The starting design is an antibody Fv modelled against a DUF2835 family protein from Halomonadaceae, where it sits across strands of the target and reaches a proline-rich loop.

Target: MAGESVIVDVVIHRDDWLRVYEGTAWRVWVRARDGRSVVFPARILQPWMEHEGVFGSFMIHYDGEGKFHSVEKIGDVPRDTPPSPIG

Starting design: VH: EVQLQQSGPELVKPGASVKMSCKASGYTFTSHDMHWVKQKPGQGLEWIGFILPKDGAAKYNEKFKGKATLTSDKSSSTAYMELSSLTSKDSAVYYCARWYPRNPGLDYWGQGTTLTVSS VL: DVLMTQTPLSLPVSLGDQASISCRSSQSLVNSQGNNLLEWYLQKPGQSPKLLIYKASNRFSGVPDRFSGSGSGTDFTLKISRVEAEDLGVYYCFQELNFRGTFGGGTKLEIK

The two are predicted to dock like this:
Amino acid sequence: MAGESVIVDVVIHRDDWLRVYEGTAWRVWVRARDGRSVVFPARILQPWMEHEGVFGSFMIHYDGEGKFHSVEKIGDVPRDTPPSPIG
Amino acid sequence: EVQLQQSGPELVKPGASVKMSCKASGYTFTSHDMHWVKQKPGQGLEWIGFILPKDGAAKYNEKFKGKATLTSDKSSSTAYMELSSLTSKDSAVYYCARWYPRNPGLDYWGQGTTLTVSS
Amino acid sequence: DVLMTQTPLSLPVSLGDQASISCRSSQSLVNSQGNNLLEWYLQKPGQSPKLLIYKASNRFSGVPDRFSGSGSGTDFTLKISRVEAEDLGVYYCFQELNFRGTFGGGTKLEIK
Repeated sequence: MAGESVIVDVVIHRDDWLRVYEGTAWRVWVRARDGRSVVFPARILQPWMEHEGVFGSFMIHYDGEGKFHSVEKIGDVPRDTPPSPIG
Repeated sequence: EVQLQQSGPELVKPGASVKMSCKASGYTFTSHDMHWVKQKPGQGLEWIGFILPKDGAAKYNEKFKGKATLTSDKSSSTAYMELSSLTSKDSAVYYCARWYPRNPGLDYWGQGTTLTVSS
Repeated sequence: DVLMTQTPLSLPVSLGDQASISCRSSQSLVNSQGNNLLEWYLQKPGQSPKLLIYKASNRFSGVPDRFSGSGSGTDFTLKISRVEAEDLGVYYCFQELNFRGTFGGGTKLEIK
């Protein structure tokens, strides 16, 4: 069965990222480019954590049951992308 | 054809809880967000929150945190809202409405569930 | 939270008139893609609300072309070029930027 994927543009500044790992588990809320609401644990993006935070466009792959499968960075986040809500 | 069928009217006493349902058909339940909206008699619409049926995550209007709990059941394609510690201020019609991401908006609405809280 | 202010609260009209309804938000409704995430809904008496306009200016499927939405940022307008009896009811604007929705207070379109 074919899985599905979504493209998300993510901006998480260092202060928000630090609070994720100092407190309770945190989720990132983002509108995918196709408009879908996407929520995922912030730790999925840890491989792309830099000094100033996480910044990028990512493809998130789900299996045929809708379960998280993989994530890859596909490019730089578009100019003027607002910070992604954490909660 | 997309349909949202809500559970029937509820008459309850103050202090009780109620759980109402919204059964979806005609589309893939897990592919769209489900929103809930309150409307007191003769008054406007008030957004309660939404749930993502795919993973059960929900967001709430601050006014409804602690009052409303949103859940869903993928196997029956049904969204639920539970209201706790009921008072007369909770008497209203409650709607479920589907969020469609491409033409972003609440494109299909249930018929509403009337809740009456009286002693 | 984003506040949504609709004016007028009541708009009496004669059939065939043009009607204009305003919605103002306390914050810009422009998303990261440059779209204004503002919708208009009509609730006719005894019915559930129905989507009229999405992204500020796009008519939803089946909505007559006498309805038009305009505006950007914080100021939005819904116009009805020739009011018909089926257009009577309460109009609401709605925003859901940042995953938190807010309805405007409503505008009742009614016969003089």

Binder residues are marked HC (heavy chain) or LC (light chain), and unmarked residues are the target's. Numbering is sequential along each chain, following no antibody scheme.

HC Phe50, HC Leu52, HC Ala57 and HC Lys59 gather around target Trp29. Target Arg31 meets HC Asp33, HC Trp99 and LC Glu96, while LC Phe99 spans both patches. HC Pro101 covers Gly35 and Arg36, and LC Ser32 rests against Thr81 and Pro82. All structures and effects on binding are computational judgments of a modelled interface, not measurements.

## Step 1: HC 52, LC 33 and LC 99

The changes are HC Leu52 to Val, LC Gln33 to Tyr and LC Phe99 to Thr. The leucine touches Trp29, Ser37 and Val39, the glutamine grazes Arg33, and the phenylalanine covers Trp29, Val30, Arg31, Ser37 and Pro85. With the binder so modified, predicted affinity falls far below the baseline, here the starting design. No reliable pose emerges. Shrinking both side chains beside Trp29 may be responsible, but the effects cannot be separated.

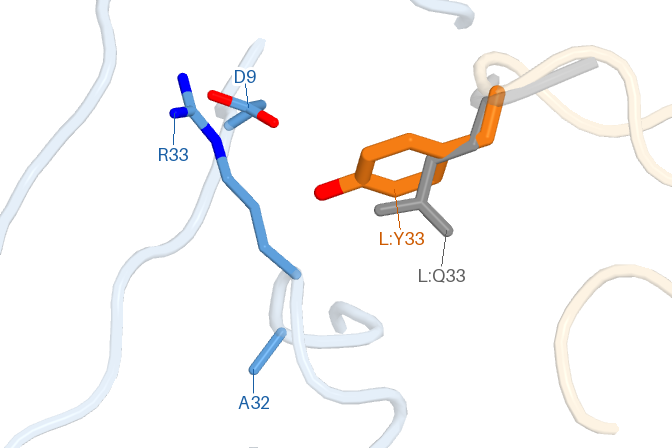
LC Gln33 to Tyr is overlaid on the earlier pose, with the old side chain gray, the new one orange and target Asp9, Ala32 and Arg33 blue. Here and below, any dashes link polar atoms that lie close in one sampled model; the text goes by what most predictions agree on, which may be fewer bonds.

## Step 2: HC 33

HC Asp33 to Asn alters a residue that forms a salt bridge with Arg31 and a hydrogen bond to Ser37. For this variant, computed affinity drops sharply relative to the baseline. The binder cannot be placed with confidence. Since asparagine is similar in shape but neutral, the negative charge beside Arg31 probably matters.

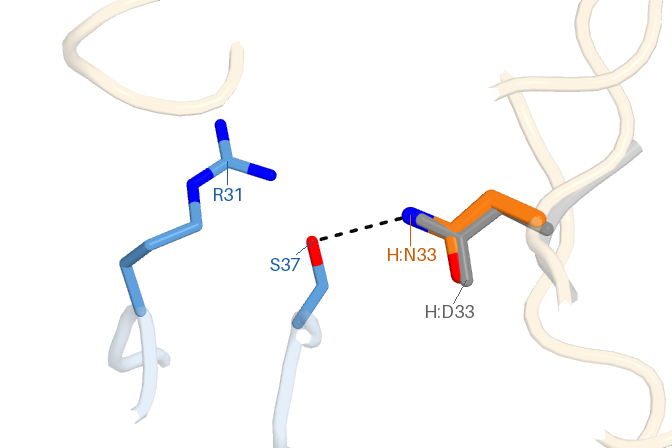
HC Asp33 to Asn is shown with target Arg31 and Ser37.

## Step 3: HC 101

HC Pro101 to Thr replaces the CDR-H3 residue lying against Gly35 and Arg36. With threonine on the binder, predicted binding is down against the baseline. Those contacts persist and HC Ala57 reaches Val39, but HC Lys54 comes close to the likewise positive Arg36. That repulsion, or the loss of proline's rigidity, may explain the decline.

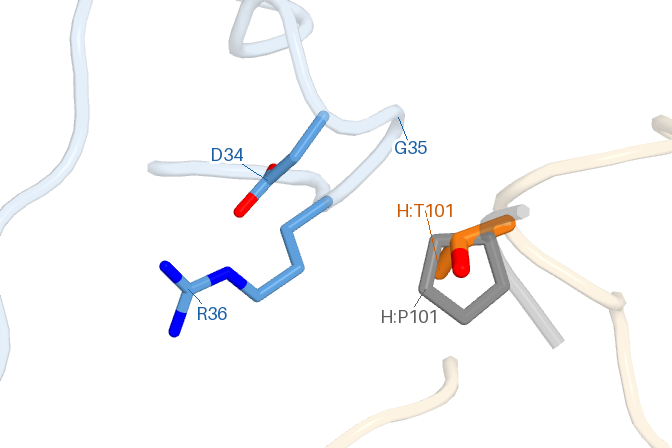
HC Pro101 to Thr is shown with target Asp34, Gly35 and Arg36.

## Step 4: HC 55, HC 101 and LC 30

This step combines HC Asp55 to Leu, HC Pro101 to Ile and LC Val30 to Leu. The aspartate skims Val39, the proline covers Gly35 and Arg36, and the valine has no stable target contact. If tested, the variant is expected to come out far behind the baseline. Its pose is uncertain. Losing the proline may contribute, as in step 3, though no change is isolated.

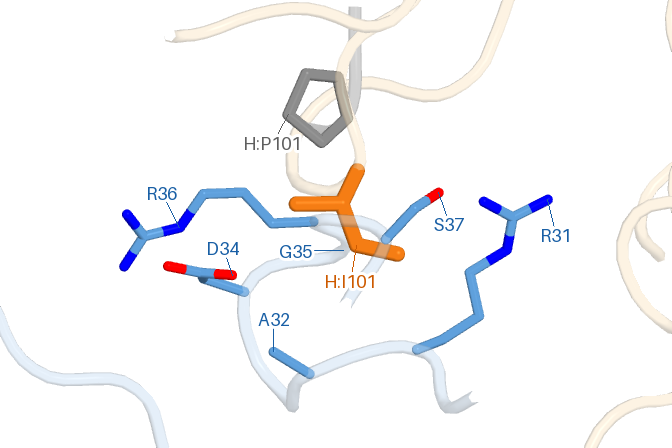
HC Pro101 to Ile is overlaid on the earlier pose near target Arg31, Asp34, Gly35 and Arg36.

## Step 5: HC 52

HC Leu52 to Gln changes the CDR-H2 side chain nestled against Trp29, Ser37 and Val39. The modelled effect is greatly reduced target engagement relative to the baseline. No dependable binding geometry is found. A polar amide is probably a poor substitute for leucine between an indole ring and a valine.

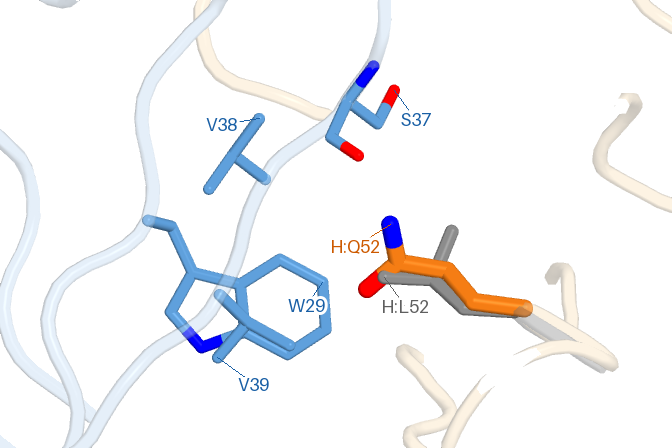
HC Leu52 to Gln is overlaid on the earlier pose near target Trp29, Ser37, Val38 and Val39.

## Step 6: HC 54

HC Lys54 to Tyr affects a residue that only brushes Tyr62 and Gly66. Through this change, predicted affinity falls far below the baseline. The complex has no trustworthy pose, and the lysine's faint contacts do not explain so large a loss.

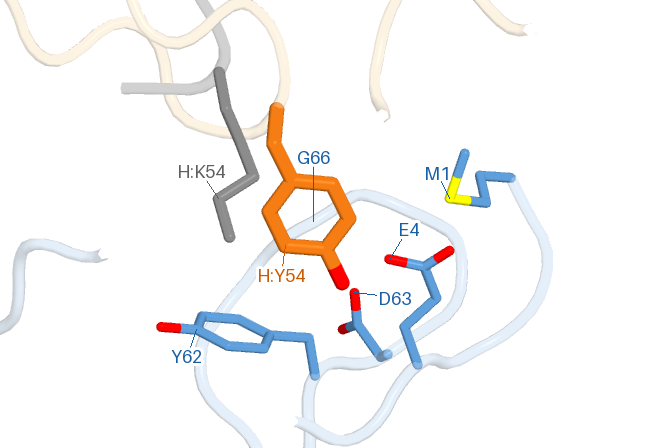
HC Lys54 to Tyr is shown with target Glu4, Tyr62, Asp63 and Gly66.

## Step 7: LC 96

LC Glu96 to Asp shortens a CDR-L3 residue that has a backbone hydrogen bond with Arg31. For this variant, computed affinity rises relative to the baseline. Aspartate keeps that bond and adds a salt bridge to Arg31, probably because the shorter side chain positions its carboxylate better. LC Ser32 also gains a hydrogen bond to Asp9 and contact with Pro78, and LC Gln33 settles against Arg33. The variant becomes the baseline.

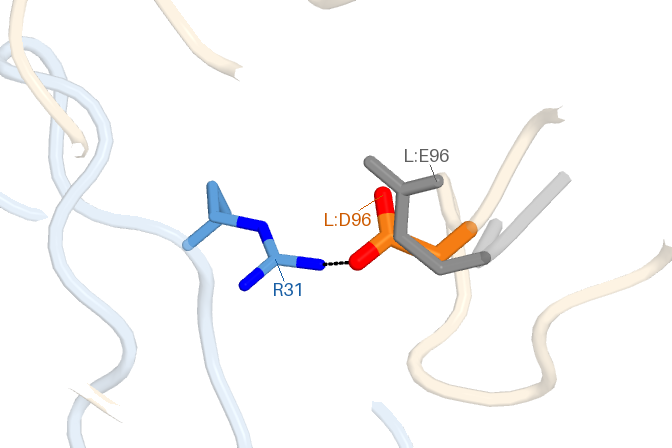
LC Glu96 to Asp is shown with target Arg31.

## Step 8: HC 52, LC 96 and LC 97

HC Leu52 to Tyr accompanies LC Asp96 to Ala and LC Leu97 to Phe. HC Leu52 contacts Trp29, Ser37 and Val39, while LC Asp96 pairs with Arg31 and LC Leu97 just reaches it. With these changes, predicted binding is far down against the baseline. The binder finds no clear placement. Removal of the salt bridge and crowding by the new rings are both plausible causes.

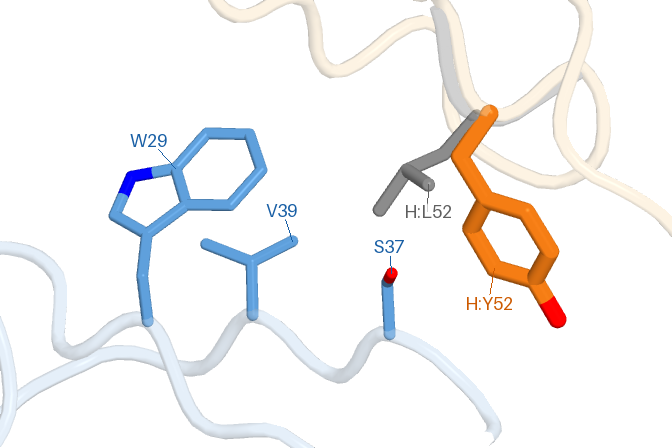
HC Leu52 to Tyr is overlaid on the earlier pose near target Trp29, Ser37 and Val39.

## Step 9: HC 33, HC 52 and LC 99

The changes are HC Asp33 to Thr, HC Leu52 to His and LC Phe99 to Leu. In this baseline the aspartate hydrogen-bonds to Ser37, and the leucine and phenylalanine keep their original contacts around Trp29. In a test, the combination is predicted to finish far behind the baseline. No convincing pose results. Steps 2 and 5 cast suspicion on the HC changes, but this variant cannot apportion the loss.

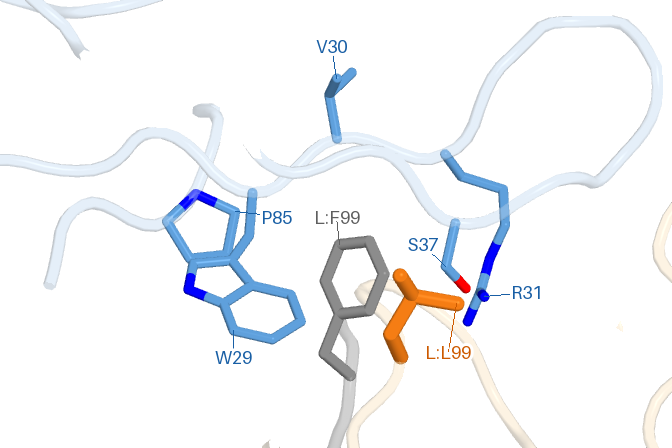
LC Phe99 to Leu is overlaid on the earlier pose near target Trp29, Val30, Arg31, Ser37 and Pro85.

## Step 10: LC 98

LC Asn98 to Arg replaces a residue in light contact with Pro83 and Pro85. Modelled target engagement is comparable to the baseline. Arginine merely skims these prolines and Pro82, apparently finding no partner for its charge. The change is not kept.

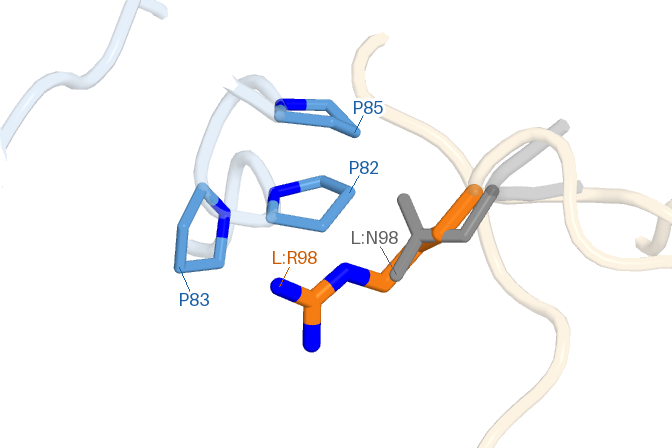
LC Asn98 to Arg is shown with target Pro82, Pro83 and Pro85.

## Step 11: HC 55

HC Asp55 to Glu lengthens a side chain that scarcely reaches Val39. With the binder so modified, predicted affinity holds about steady. Glutamate lies more fully against Val39, but an acidic side chain presumably gains little from a nonpolar neighbour. The baseline keeps aspartate.

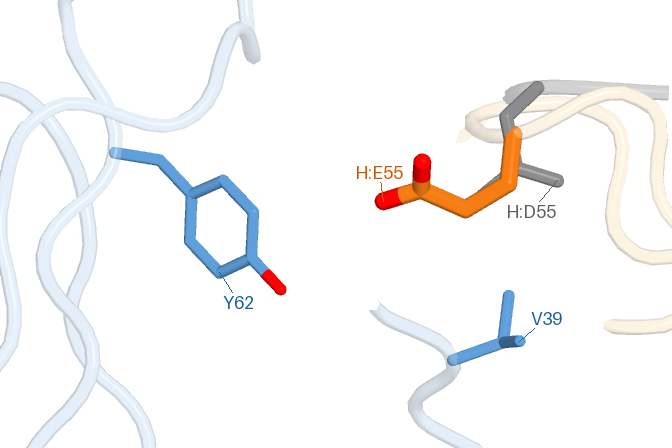
HC Asp55 to Glu is shown with target Val39 and Tyr62.

## Step 12: LC 99

LC Phe99 to Ser removes the ring that touches Trp29, Val30, Arg31, Ser37 and Pro85. For this variant, computed affinity falls steeply relative to the baseline. Its placement is unresolved. Serine is probably too small and polar to cover this central surface.

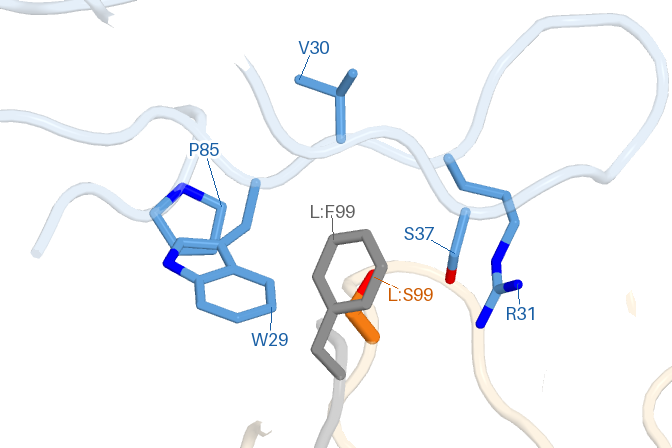
LC Phe99 to Ser is shown with target Trp29, Val30, Arg31, Ser37 and Pro85.

## Step 13: LC 33

LC Gln33 to Glu puts a negative charge on the residue resting against Arg33. With glutamate on the binder, predicted binding is down against the baseline. No salt bridge forms, contact with Arg33 becomes marginal, and LC Ser32 loses its hold on Asp9 and Pro78. The charge may unsettle CDR-L1, which also lies near the acidic Asp9.

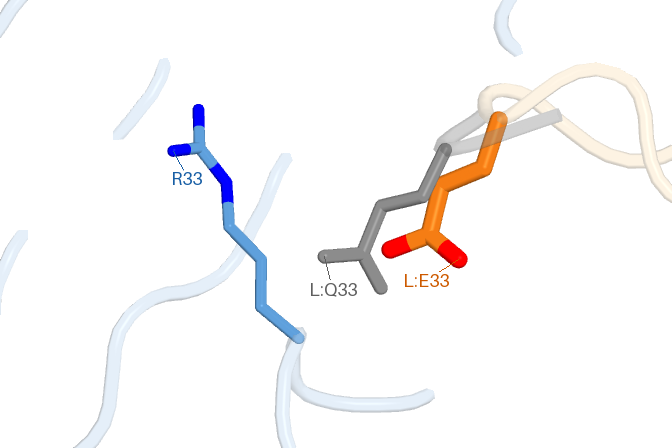
LC Gln33 to Glu is shown with target Arg33.

## Step 14: LC 99

LC Phe99 to Leu, now made alone, replaces the ring spanning Trp29, Val30, Arg31, Ser37 and Pro85. If tested, it is expected to come out ahead of the baseline. Leucine retains Trp29, Val30 and Arg31, while HC Phe50 takes over Ser37 and HC Lys59 reaches Pro85. HC Trp99 gains a hydrogen bond to the Gly35 backbone, although LC Asp96 loses its backbone bond with Arg31.

A smaller side chain that remains hydrophobic may let the HC seat more closely. The loss in step 9 therefore probably involves the accompanying HC changes. This variant becomes the baseline.

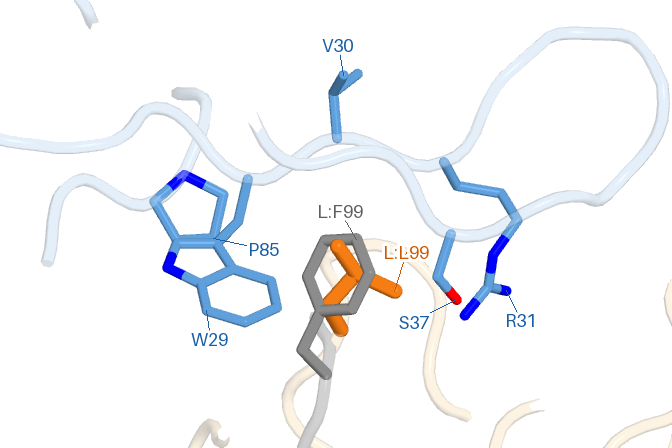
LC Phe99 to Leu is shown with target Trp29, Val30, Arg31, Ser37 and Pro85.

## Step 15: HC 101, LC 98 and LC 99

HC Pro101 to Arg joins LC Asn98 to Arg and LC Leu99 to Phe. The proline covers Gly35 and Arg36, the asparagine grazes Pro83 and Pro85, and the leucine meets Trp29, Val30 and Arg31. The modelled effect is reduced engagement relative to the baseline.

HC Arg101 keeps the proline's contacts and engages Asp34 through a salt bridge and a hydrogen bond to its backbone, but sits near the positive Arg36. LC Arg98 leans on Pro83, and LC Phe99 regains Ser37 and Pro85. HC Phe50 loses Ser37, and HC Trp99 its bond to Gly35. Repulsion and the returning ring may together outweigh the gains.

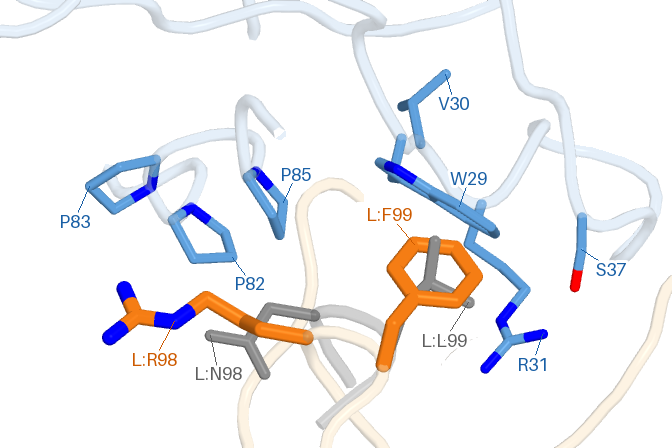
LC Leu99 to Phe and LC Asn98 to Arg are shown with target Trp29, Arg31, Ser37, Pro83 and Pro85.

## Step 16: HC 58, HC 102 and HC 104

The changes are HC Ala58 to Ser, HC Arg102 to Lys and HC Pro104 to Leu. The alanine brushes Trp29, and the others make no lasting target contact. Through these changes, predicted affinity rises above the baseline. HC Ser58 still only brushes Trp29, HC Lys102 just reaches Asp34, and HC Leu104 lies against Gly35. Covering that glycine is a plausible benefit, but no variant tests it alone. All three changes are carried forward.

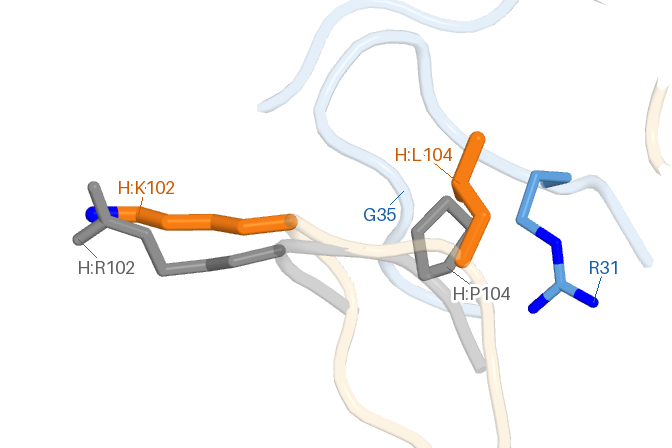
HC Pro104 to Leu and HC Arg102 to Lys are shown with target Arg31 and Gly35.

## Step 17: LC 99

LC Leu99 to Phe restores the ring where leucine touches Trp29, Val30 and Arg31. For this variant, computed affinity falls relative to the baseline. Phenylalanine again adds Ser37 and Pro85, but HC Phe50 and HC Lys59 respectively lose them, and LC Asn98 loses a hydrogen bond to the Pro83 backbone. The ring seems to make its extra contacts at its neighbours' expense, so leucine stays.

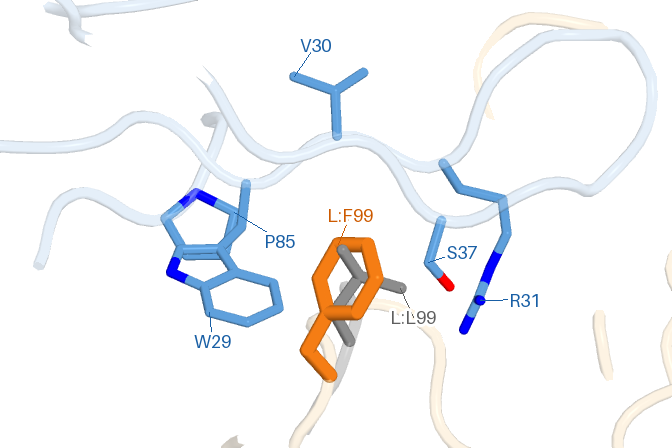
LC Leu99 to Phe is shown with target Trp29, Val30, Arg31, Ser37 and Pro85.

## The final design and what the target favors

The best design is that of step 16, carrying LC Glu96 to Asp, LC Phe99 to Leu, HC Ala58 to Ser, HC Arg102 to Lys and HC Pro104 to Leu. It is predicted to bind far better than the start, with moderate confidence in its interface.

Final design: VH: EVQLQQSGPELVKPGASVKMSCKASGYTFTSHDMHWVKQKPGQGLEWIGFILPKDGASKYNEKFKGKATLTSDKSSSTAYMELSSLTSKDSAVYYCARWYPKNLGLDYWGQGTTLTVSS VL: DVLMTQTPLSLPVSLGDQASISCRSSQSLVNSQGNNLLEWYLQKPGQSPKLLIYKASNRFSGVPDRFSGSGSGTDFTLKISRVEAEDLGVYYCFQDLNLRGTFGGGTKLEIK

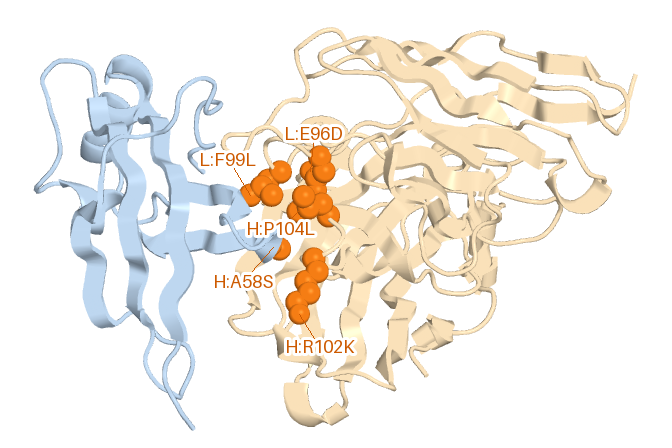
The final complex shows the target in pale blue and the binder in pale orange, with side chains that differ from the start as orange spheres.

The predictions favor aspartates at HC 33 and LC 96 to pair with target Arg31, with HC Trp99 alongside. Around Trp29 they favor medium-sized hydrophobic side chains, namely leucines at HC 52 and LC 99, next to HC Phe50. Over Gly35 and Arg36 they favor proline at HC 101, and possibly leucine at HC 104. At the rim they favor keeping LC Gln33 against Arg33 and retaining HC Lys54, which forms a salt bridge with Glu4 in the final model. Glutamate at HC 55 and arginine at LC 98 appear tolerated without benefit.

The predictions argue against neutralizing HC 33, placing polar side chains at HC 52 or LC 99, restoring the larger ring at LC 99, and putting tyrosine at HC 54. They also discourage adding charge at LC 33 or HC 101, where the target presents acidic and basic residues close together.